Engineer: The target is a Rieske domain-containing protein from a Planctomycetota bacterium.

Target sequence: MGYVSIGKLEDFADGKGSEVLVGARRIAVFRSGSTIRAIKNICPHEGDLLHRCAPKDGAAVCLGHGWRFSLETGACLKGNPESRVAVYPARVNSGEVEIDLG

Starting antibody Fv, numbered sequentially along each chain: VH: QVQLLESGGKLVKPGGSLRLSCAASGFYVNLFPMIWIRQAPGKGLEWISYISAEDGKTIYADSLMGRFTISRDNAKNSLYLQMNSLRTEDTAVYYCARVLIRYDYRGRLSIRLDHWGQGTLVTVSS VL: DIVMTQSPLSLPVTPGEPASISCRSSQSLLRSKGVNLLEWYLQKPGQSPQLLIYLASNRASGVPDRFSGSGSGTDFTLKISRVEAEDAGVYYCMQSLTNRFTFGGGTKVEIK

Predicted starting complex, target first:
Amino acid sequence: MGYVSIGKLEDFADGKGSEVLVGARRIAVFRSGSTIRAIKNICPHEGDLLHRCAPKDGAAVCLGHGWRFSLETGACLKGNPESRVAVYPARVNSGEVEIDLG
Amino acid sequence: QVQLLESGGKLVKPGGSLRLSCAASGFYVNLFPMIWIRQAPGKGLEWISYISAEDGKTIYADSLMGRFTISRDNAKNSLYLQMNSLRTEDTAVYYCARVLIRYDYRGRLSIRLDHWGQGTLVTVSS
Amino acid sequence: DIVMTQSPLSLPVTPGEPASISCRSSQSLLRSKGVNLLEWYLQKPGQSPQLLIYLASNRASGVPDRFSGSGSGTDFTLKISRVEAEDAGVYYCMQSLTNRFTFGGGTKVEIK
Repeated sequence: MGYVSIGKLEDFADGKGSEVLVGARRIAVFRSGSTIRAIKNICPHEGDLLHRCAPKDGAAVCLGHGWRFSLETGACLKGNPESRVAVYPARVNSGEVEIDLG
Repeated sequence: QVQLLESGGKLVKPGGSLRLSCAASGFYVNLFPMIWIRQAPGKGLEWISYISAEDGKTIYADSLMGRFTISRDNAKNSLYLQMNSLRTEDTAVYYCARVLIRYDYRGRLSIRLDHWGQGTLVTVSS
Repeated sequence: DIVMTQSPLSLPVTPGEPASISCRSSQSLLRSKGVNLLEWYLQKPGQSPQLLIYLASNRASGVPDRFSGSGSGTDFTLKISRVEAEDAGVYYCMQSLTNRFTFGGGTKVEIK
């Protein structure tokens, strides 16, 4: 339990999403400048990957059906309000991106 | 801070056995694929073994002829290399490394060995 | 296994001059979506190898822009536009198309 290195900040494209494999977890990582946000990469509706579209208004956008999930809370902001995705707290430590797996 | 630290390298007679350790910090060894690579004195890098994340599937270089076993201990956050039936040609510095797997926004795969240990020297000599 | 062949084996270079290193694979490293699963590593004297280039042409974190990678399929090149003293060491290409990674034999860059 704790923060796990997932690579260097400079290797994440600014303004874009990436997927990182961490064990069995598929994690969407979004970079904005020096800020990193990380969520479960799988849309709960039909399993589309959430990292493929740039975030809008602080939310991940599912390209399949237009659902949106808050990068802060994981709450579904557009789509089924009962849906959510896991959020992984993230930080940058001496250029290394780390996420808290809970 | 990510660190990998190999240990256990020493002088061993031909036919002997030795277990190398690789202690990890900054990540958990079961959450990323891990590898062993060796470098004989004055020679190039040779990949020797791979263990997958989670399910722990193992792959070995054919040159090892079944004499080595990669494993890990998640409680100690450590990777191991059990070496048996050692030969003089096994004399090398042994490195462990982490494998990082990513897909970019367009789904393009990249694989890299992003962290390496400092190595531990194994000498096989009579 | 995929055989990786580097040339030259040794490359003495005057500081400020360019350097070029070739790597050839026994089979194509090109994967779907147009990516080549080839990496370059530098091992400086007395150090562990460090990543320079991934996906044939992408510089890793902290790598100066004087380093560039190119190529596709079976033929790849690493170039250093103006060699500096700190660039001395052995350069290795590696294929990551399979989990049975293989390295080129190395190219030793020496500063004259």

Analyst: Every structure and binding effect here is computed rather than measured.

Engineer: Would VH p.Arg112Lys + VL p.Arg31Lys be considered an affinity-maturing change?

Analyst: Yes, it matures predicted affinity, and the pair becomes the incumbent. In CDR-H3, VH Lys112 keeps the salt bridge arginine makes with target Asp11. VL position 31, in CDR-L1, has no lasting target contact either way. The contacts don't explain the gain, and neither edit can claim it alone.

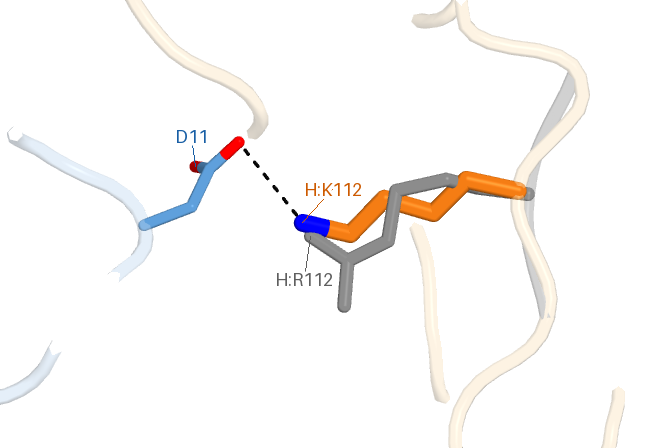
VH p.Arg112Lys beside target Asp11, with the old side chain gray, the new one orange and target residues blue. Each close-up shows one of several predicted models, with close polar atoms joined by dashes; the text follows the consensus of the predictions, so the two can differ.

Engineer: What is the binding consequence of VH p.Leu100Val?

Analyst: None is predicted, so the incumbent stays. VH Leu100 in CDR-H3 rests against target Ile6, whereas the shorter valine only grazes Ile6 and Val20. VH Phe32 shifts from target Val4 to Ile6, perhaps compensating.

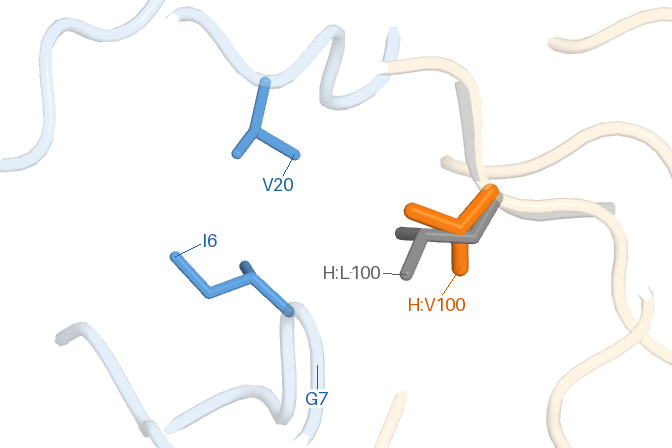
VH p.Leu100Val with target Ile6, Gly7 and Val20.

Engineer: Gain, loss or no change from VH p.Gly107Asp?

Analyst: A predicted gain, and it carries forward. Glycine at this CDR-H3 position makes no stable contact. Aspartate hydrogen-bonds to target His51, and lies against target Arg52, forming a salt bridge. A carboxylate suits this basic, helical patch, which probably explains the improvement.

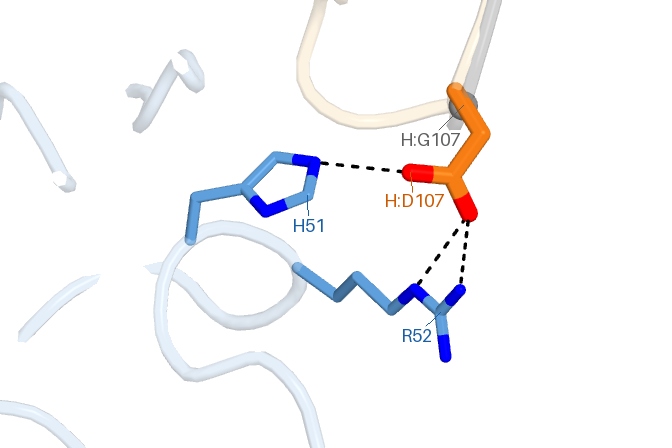
VH p.Gly107Asp with target His51 and Arg52.

Engineer: Does VH p.Arg102Ile + p.Tyr105Trp favour binding or disfavour it?

Analyst: The prediction favours it, and both CDR-H3 edits join the incumbent. VH Ile102 gives up arginine's hydrogen bond to the target Asp11 backbone and its contact with Ser18, but still nestles against Asp11, Phe12 and Val20. A hydrophobic side chain plausibly suits those last two better. VH Trp105, like tyrosine, leans on target Lys16 and pairs backbones with Gly17. Nearby, VH Phe32 picks up target Ile6 as VH Leu100 loosens. This round cannot separate the two edits.

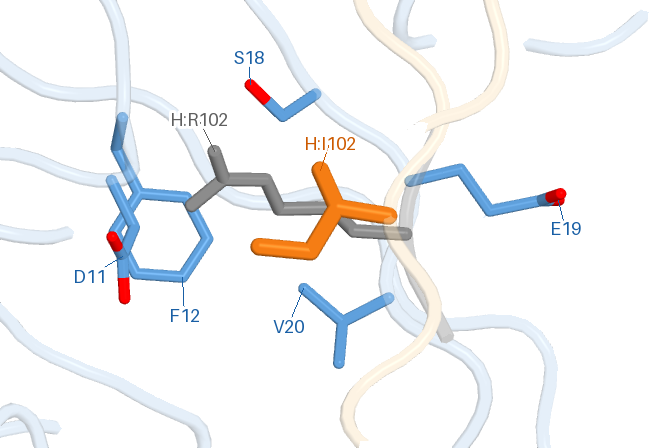
VH p.Arg102Ile with target Asp11, Phe12, Ser18, Glu19 and Val20.

Engineer: Would VH p.Leu31Ile + p.Tyr103Phe count as affinity-maturing?

Analyst: No, predicted affinity stays flat, and neither is kept. In CDR-H1, VH Ile31 preserves leucine's contacts with target Val22 and Gly23, including the backbone hydrogen bond, and adds Val4. In CDR-H3, VH Phe103 retains the backbone bond to target Glu19 and the contact with Leu21, and now also presses against Glu19. The tyrosine hydroxyl seems dispensable.

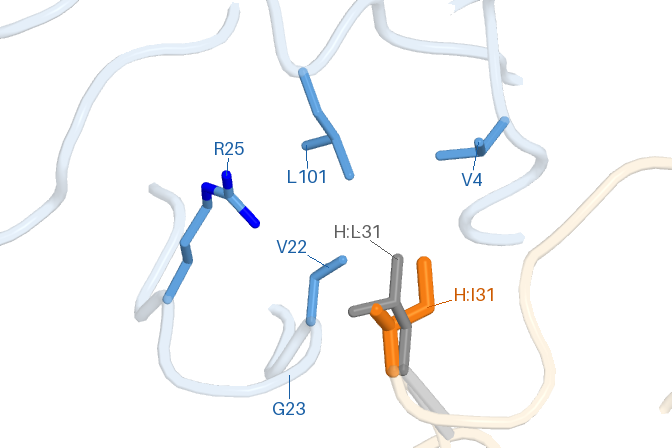
VH p.Leu31Ile with target Val4, Val22, Gly23, Arg25 and Leu101.

Engineer: What verdict describes binding after VH p.Leu100Asp + p.Asp107Gly?

Analyst: Decline, a steep one in the prediction, so the incumbent stands. The variant cannot be placed reliably on the target, leaving its contacts unknown. Glycine cannot make VH Asp107's side-chain bonds to target His51 and Arg52. Aspartate at VH 100 would put a charge near hydrophobic target Ile6 and Val20 and acidic Asp11. Either could hurt.

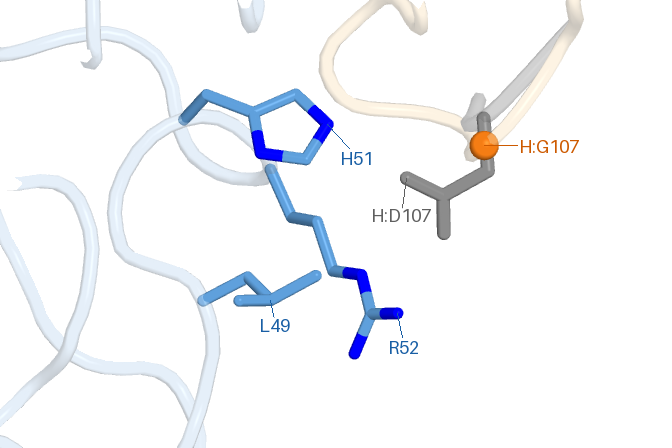
VH p.Asp107Gly, laid onto the earlier design's pose, with target Leu49, His51 and Arg52.

Engineer: Is VH p.Phe32Tyr + p.Asp107Pro a gain, a loss or no change?

Analyst: A large predicted loss, and the pair is dropped. VH Phe32 in CDR-H1 sits against target Ile6 and Val22; tyrosine trades that for a hydrogen bond to the Ser5 backbone. VH Pro107 still touches target Arg52 but loses the salt bridge and the bond to His51. Both sites lose contacts, so I can't apportion the cost.

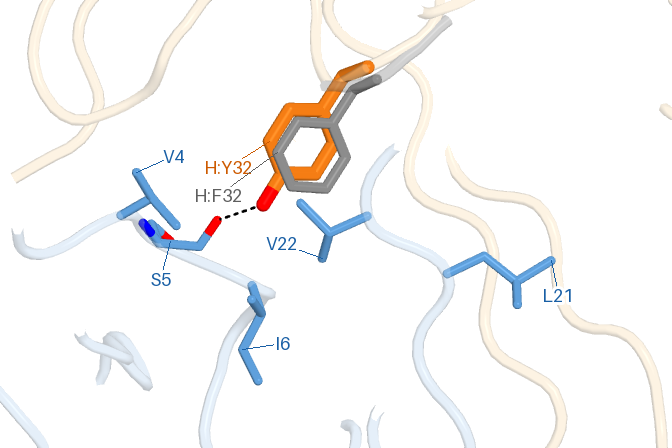
VH p.Phe32Tyr with target Val4, Ser5, Ile6, Leu21 and Val22.

Engineer: Does VH p.Gly26Phe favour or disfavour binding?

Analyst: Neither, the prediction suggests, and glycine stays. This CDR-H1 residue hydrogen-bonds to target Ser5, backbone to backbone. Phenylalanine keeps that bond, but its ring finds no additional partner.

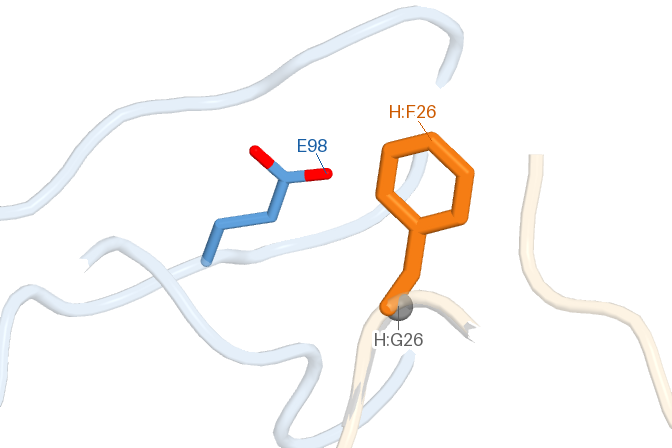
VH p.Gly26Phe with target Glu98.

Engineer: Would you call VH p.Glu54Asn + p.Arg98Thr affinity-maturing?

Analyst: No, it sharply erodes predicted affinity, and the incumbent remains. In CDR-H2, VH Asn54 stays against target Gly23 and Ala24 but loses glutamate's hydrogen bond to the Ala24 backbone. VH Arg98, at the base of CDR-H3, lies along target Ser5 and bonds to both its backbone and side chain; threonine, probably too short, does none of this. VH Leu31 and Ile102 also lose some packing, so the disruption appears to spread.

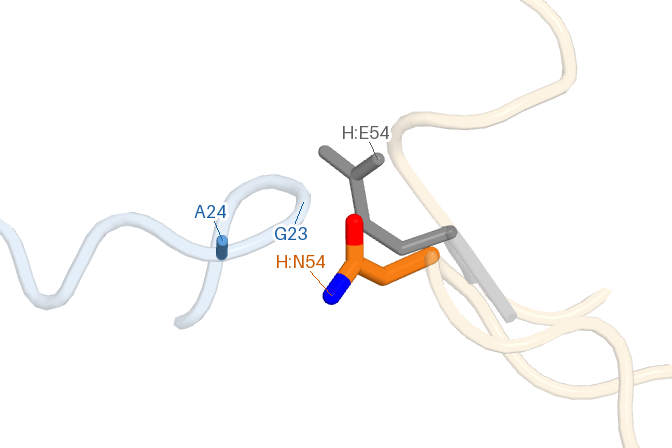
VH p.Glu54Asn with target Gly23 and Ala24.

Engineer: Give me a verdict on the binding effect of VH p.Leu100Ile.

Analyst: None, as modelled, so leucine is retained. It only brushes target Ile6, Gly7, Asp11 and Val20, and isoleucine brushes just Ile6. VH Arg98 gains a salt bridge to target Glu96 without evident benefit. Like valine earlier, another branched hydrophobic residue seems to serve equally well.

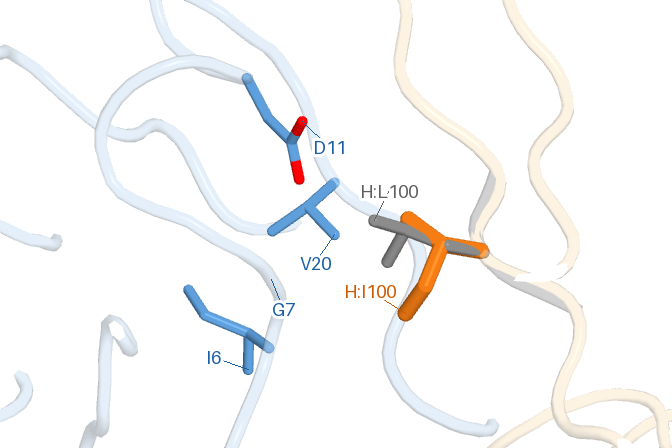
VH p.Leu100Ile with target Ile6, Gly7, Asp11 and Val20.

Engineer: Gain, loss or no change from VH p.Gly26Leu?

Analyst: No predicted change, and it isn't adopted. The backbone bond to target Ser5 persists, and leucine adds contact with target Glu98. A hydrophobic side chain may have little to gain against a charged neighbour.

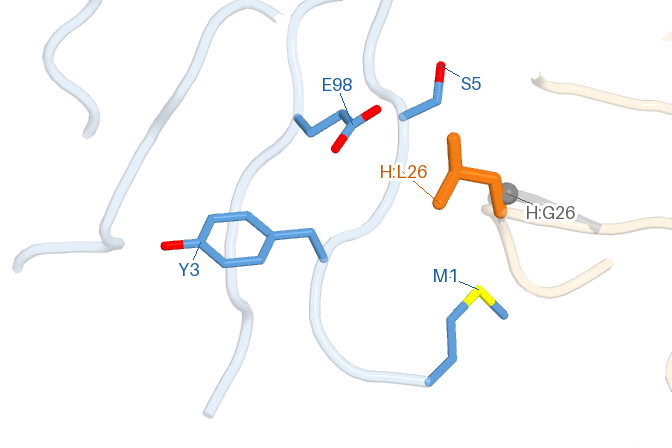
VH p.Gly26Leu with target Met1, Tyr3, Ser5 and Glu98.

Engineer: Is binding favoured or disfavoured by VH p.Glu54Tyr + p.Leu100Ala?

Analyst: Disfavoured in the prediction, so the incumbent holds. VH Tyr54 covers target Gly23 and Ala24 but, like asparagine, lacks the bond to the Ala24 backbone. VH Ala100 loses even leucine's light contacts. VH Asp114 also swaps one like-charged neighbour, target Glu96, for another, Asp11. The lost hydrogen bond is a suspect, though not an isolated one.

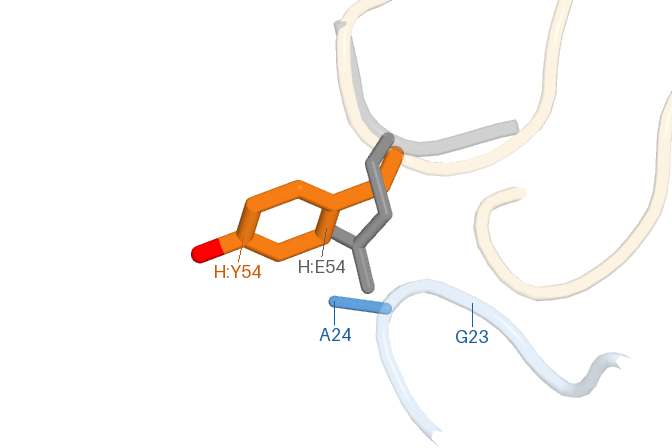
VH p.Glu54Tyr with target Gly23 and Ala24.

Engineer: Would VH p.Trp105Tyr + VL p.Phe101Tyr be considered affinity-maturing?

Analyst: No, computed affinity stays level, and neither carries forward. Either ring at VH 105 rests on target Lys16, with the backbone bond to Gly17 intact. VL position 101, in CDR-L3, has no consistent target contact before or after. This hints that VH Ile102 matters more than Trp105 in their joint gain, although the VL edit clouds the comparison.

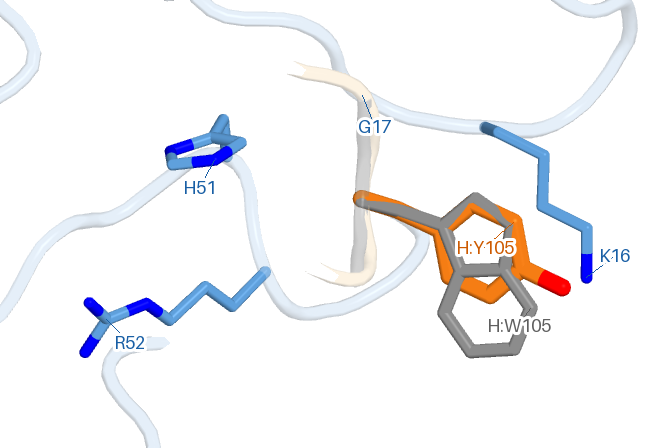
VH p.Trp105Tyr with target Lys16, Gly17, His51 and Arg52.

Engineer: What happens to binding with VH p.Gly26Arg + p.Tyr103Glu?

Analyst: Decline, by prediction, and both are discarded. VH Arg26 gains a salt bridge to target Glu98 but approaches the like-charged Arg91. VH Glu103 loses tyrosine's packing against target Leu21 and brings its negative charge near Glu19. Both backbone bonds survive, so repulsion and lost packing may outweigh the new bridge.

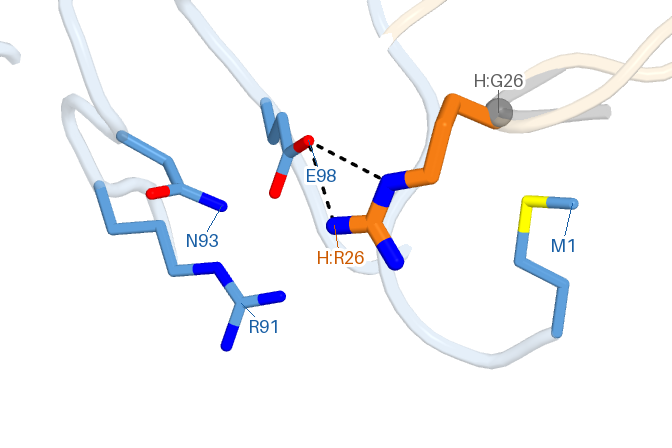
VH p.Gly26Arg with target Met1, Arg91, Asn93 and Glu98.

Engineer: Gain, loss or no change from VH p.Phe32Gln + p.Asp107Glu?

Analyst: A large predicted loss, leaving the incumbent in place. VH Gln32 merely skims target Ser5, Leu21 and Val22, where phenylalanine fits against Ile6 and Val22. VH Glu107 keeps the salt bridge to target Arg52 but loses the His51 hydrogen bond. A polar residue at a hydrophobic patch and a longer acid could both contribute.

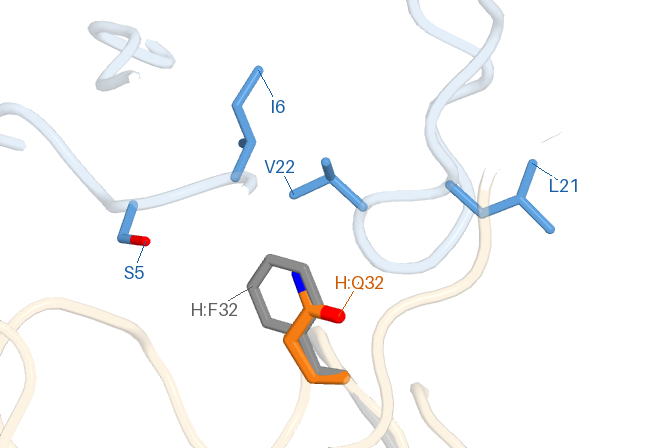
VH p.Phe32Gln with target Ser5, Ile6, Leu21 and Val22.

Engineer: Which design is best overall?

Analyst: The incumbent from round four, carrying VH p.Arg102Ile + p.Tyr105Trp + p.Gly107Asp + p.Arg112Lys and VL p.Arg31Lys. Its modelled interface is confident, and it is predicted to bind far better than the start.

Final sequence: VH: QVQLLESGGKLVKPGGSLRLSCAASGFYVNLFPMIWIRQAPGKGLEWISYISAEDGKTIYADSLMGRFTISRDNAKNSLYLQMNSLRTEDTAVYYCARVLIIYDWRDRLSIKLDHWGQGTLVTVSS VL: DIVMTQSPLSLPVTPGEPASISCRSSQSLLKSKGVNLLEWYLQKPGQSPQLLIYLASNRASGVPDRFSGSGSGTDFTLKISRVEAEDAGVYYCMQSLTNRFTFGGGTKVEIK

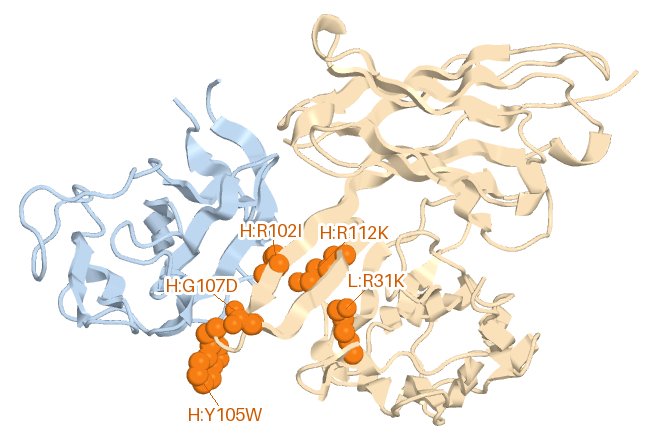
The final complex, target pale blue and binder pale orange, with side chains that differ from the start as orange spheres.

Engineer: What does this target want from a binder?

Analyst: The predictions favour a VH-led interface, with backbone bonds from VH 26, 31, 101, 103 and 105 to target Ser5, Gly23, Leu21, Glu19 and Gly17, respectively. The clearest side-chain preference is VH Asp107 against target His51 and Arg52, the only edit that gains on its own.

They also favour hydrophobic VH Phe32 on target Ile6 and Val22, and probably VH Ile102 on Phe12 and Val20. Keep aromatics at VH 103 and 105, and a positive charge at VH 112 for target Asp11. VH Arg98 and Glu54 appear worth preserving for their hydrogen bonds to target Ser5 and Ala24. Conservative or hydrophobic swaps at VH 26, 31 and 100 are tolerated but bring no evident benefit.

Avoid added polarity at VH 32, acids at VH 100 or 103, alanine at VH 100, and replacing VH Asp107, Arg98 or Glu54. Each warning comes from paired edits, so the individual penalties remain uncertain.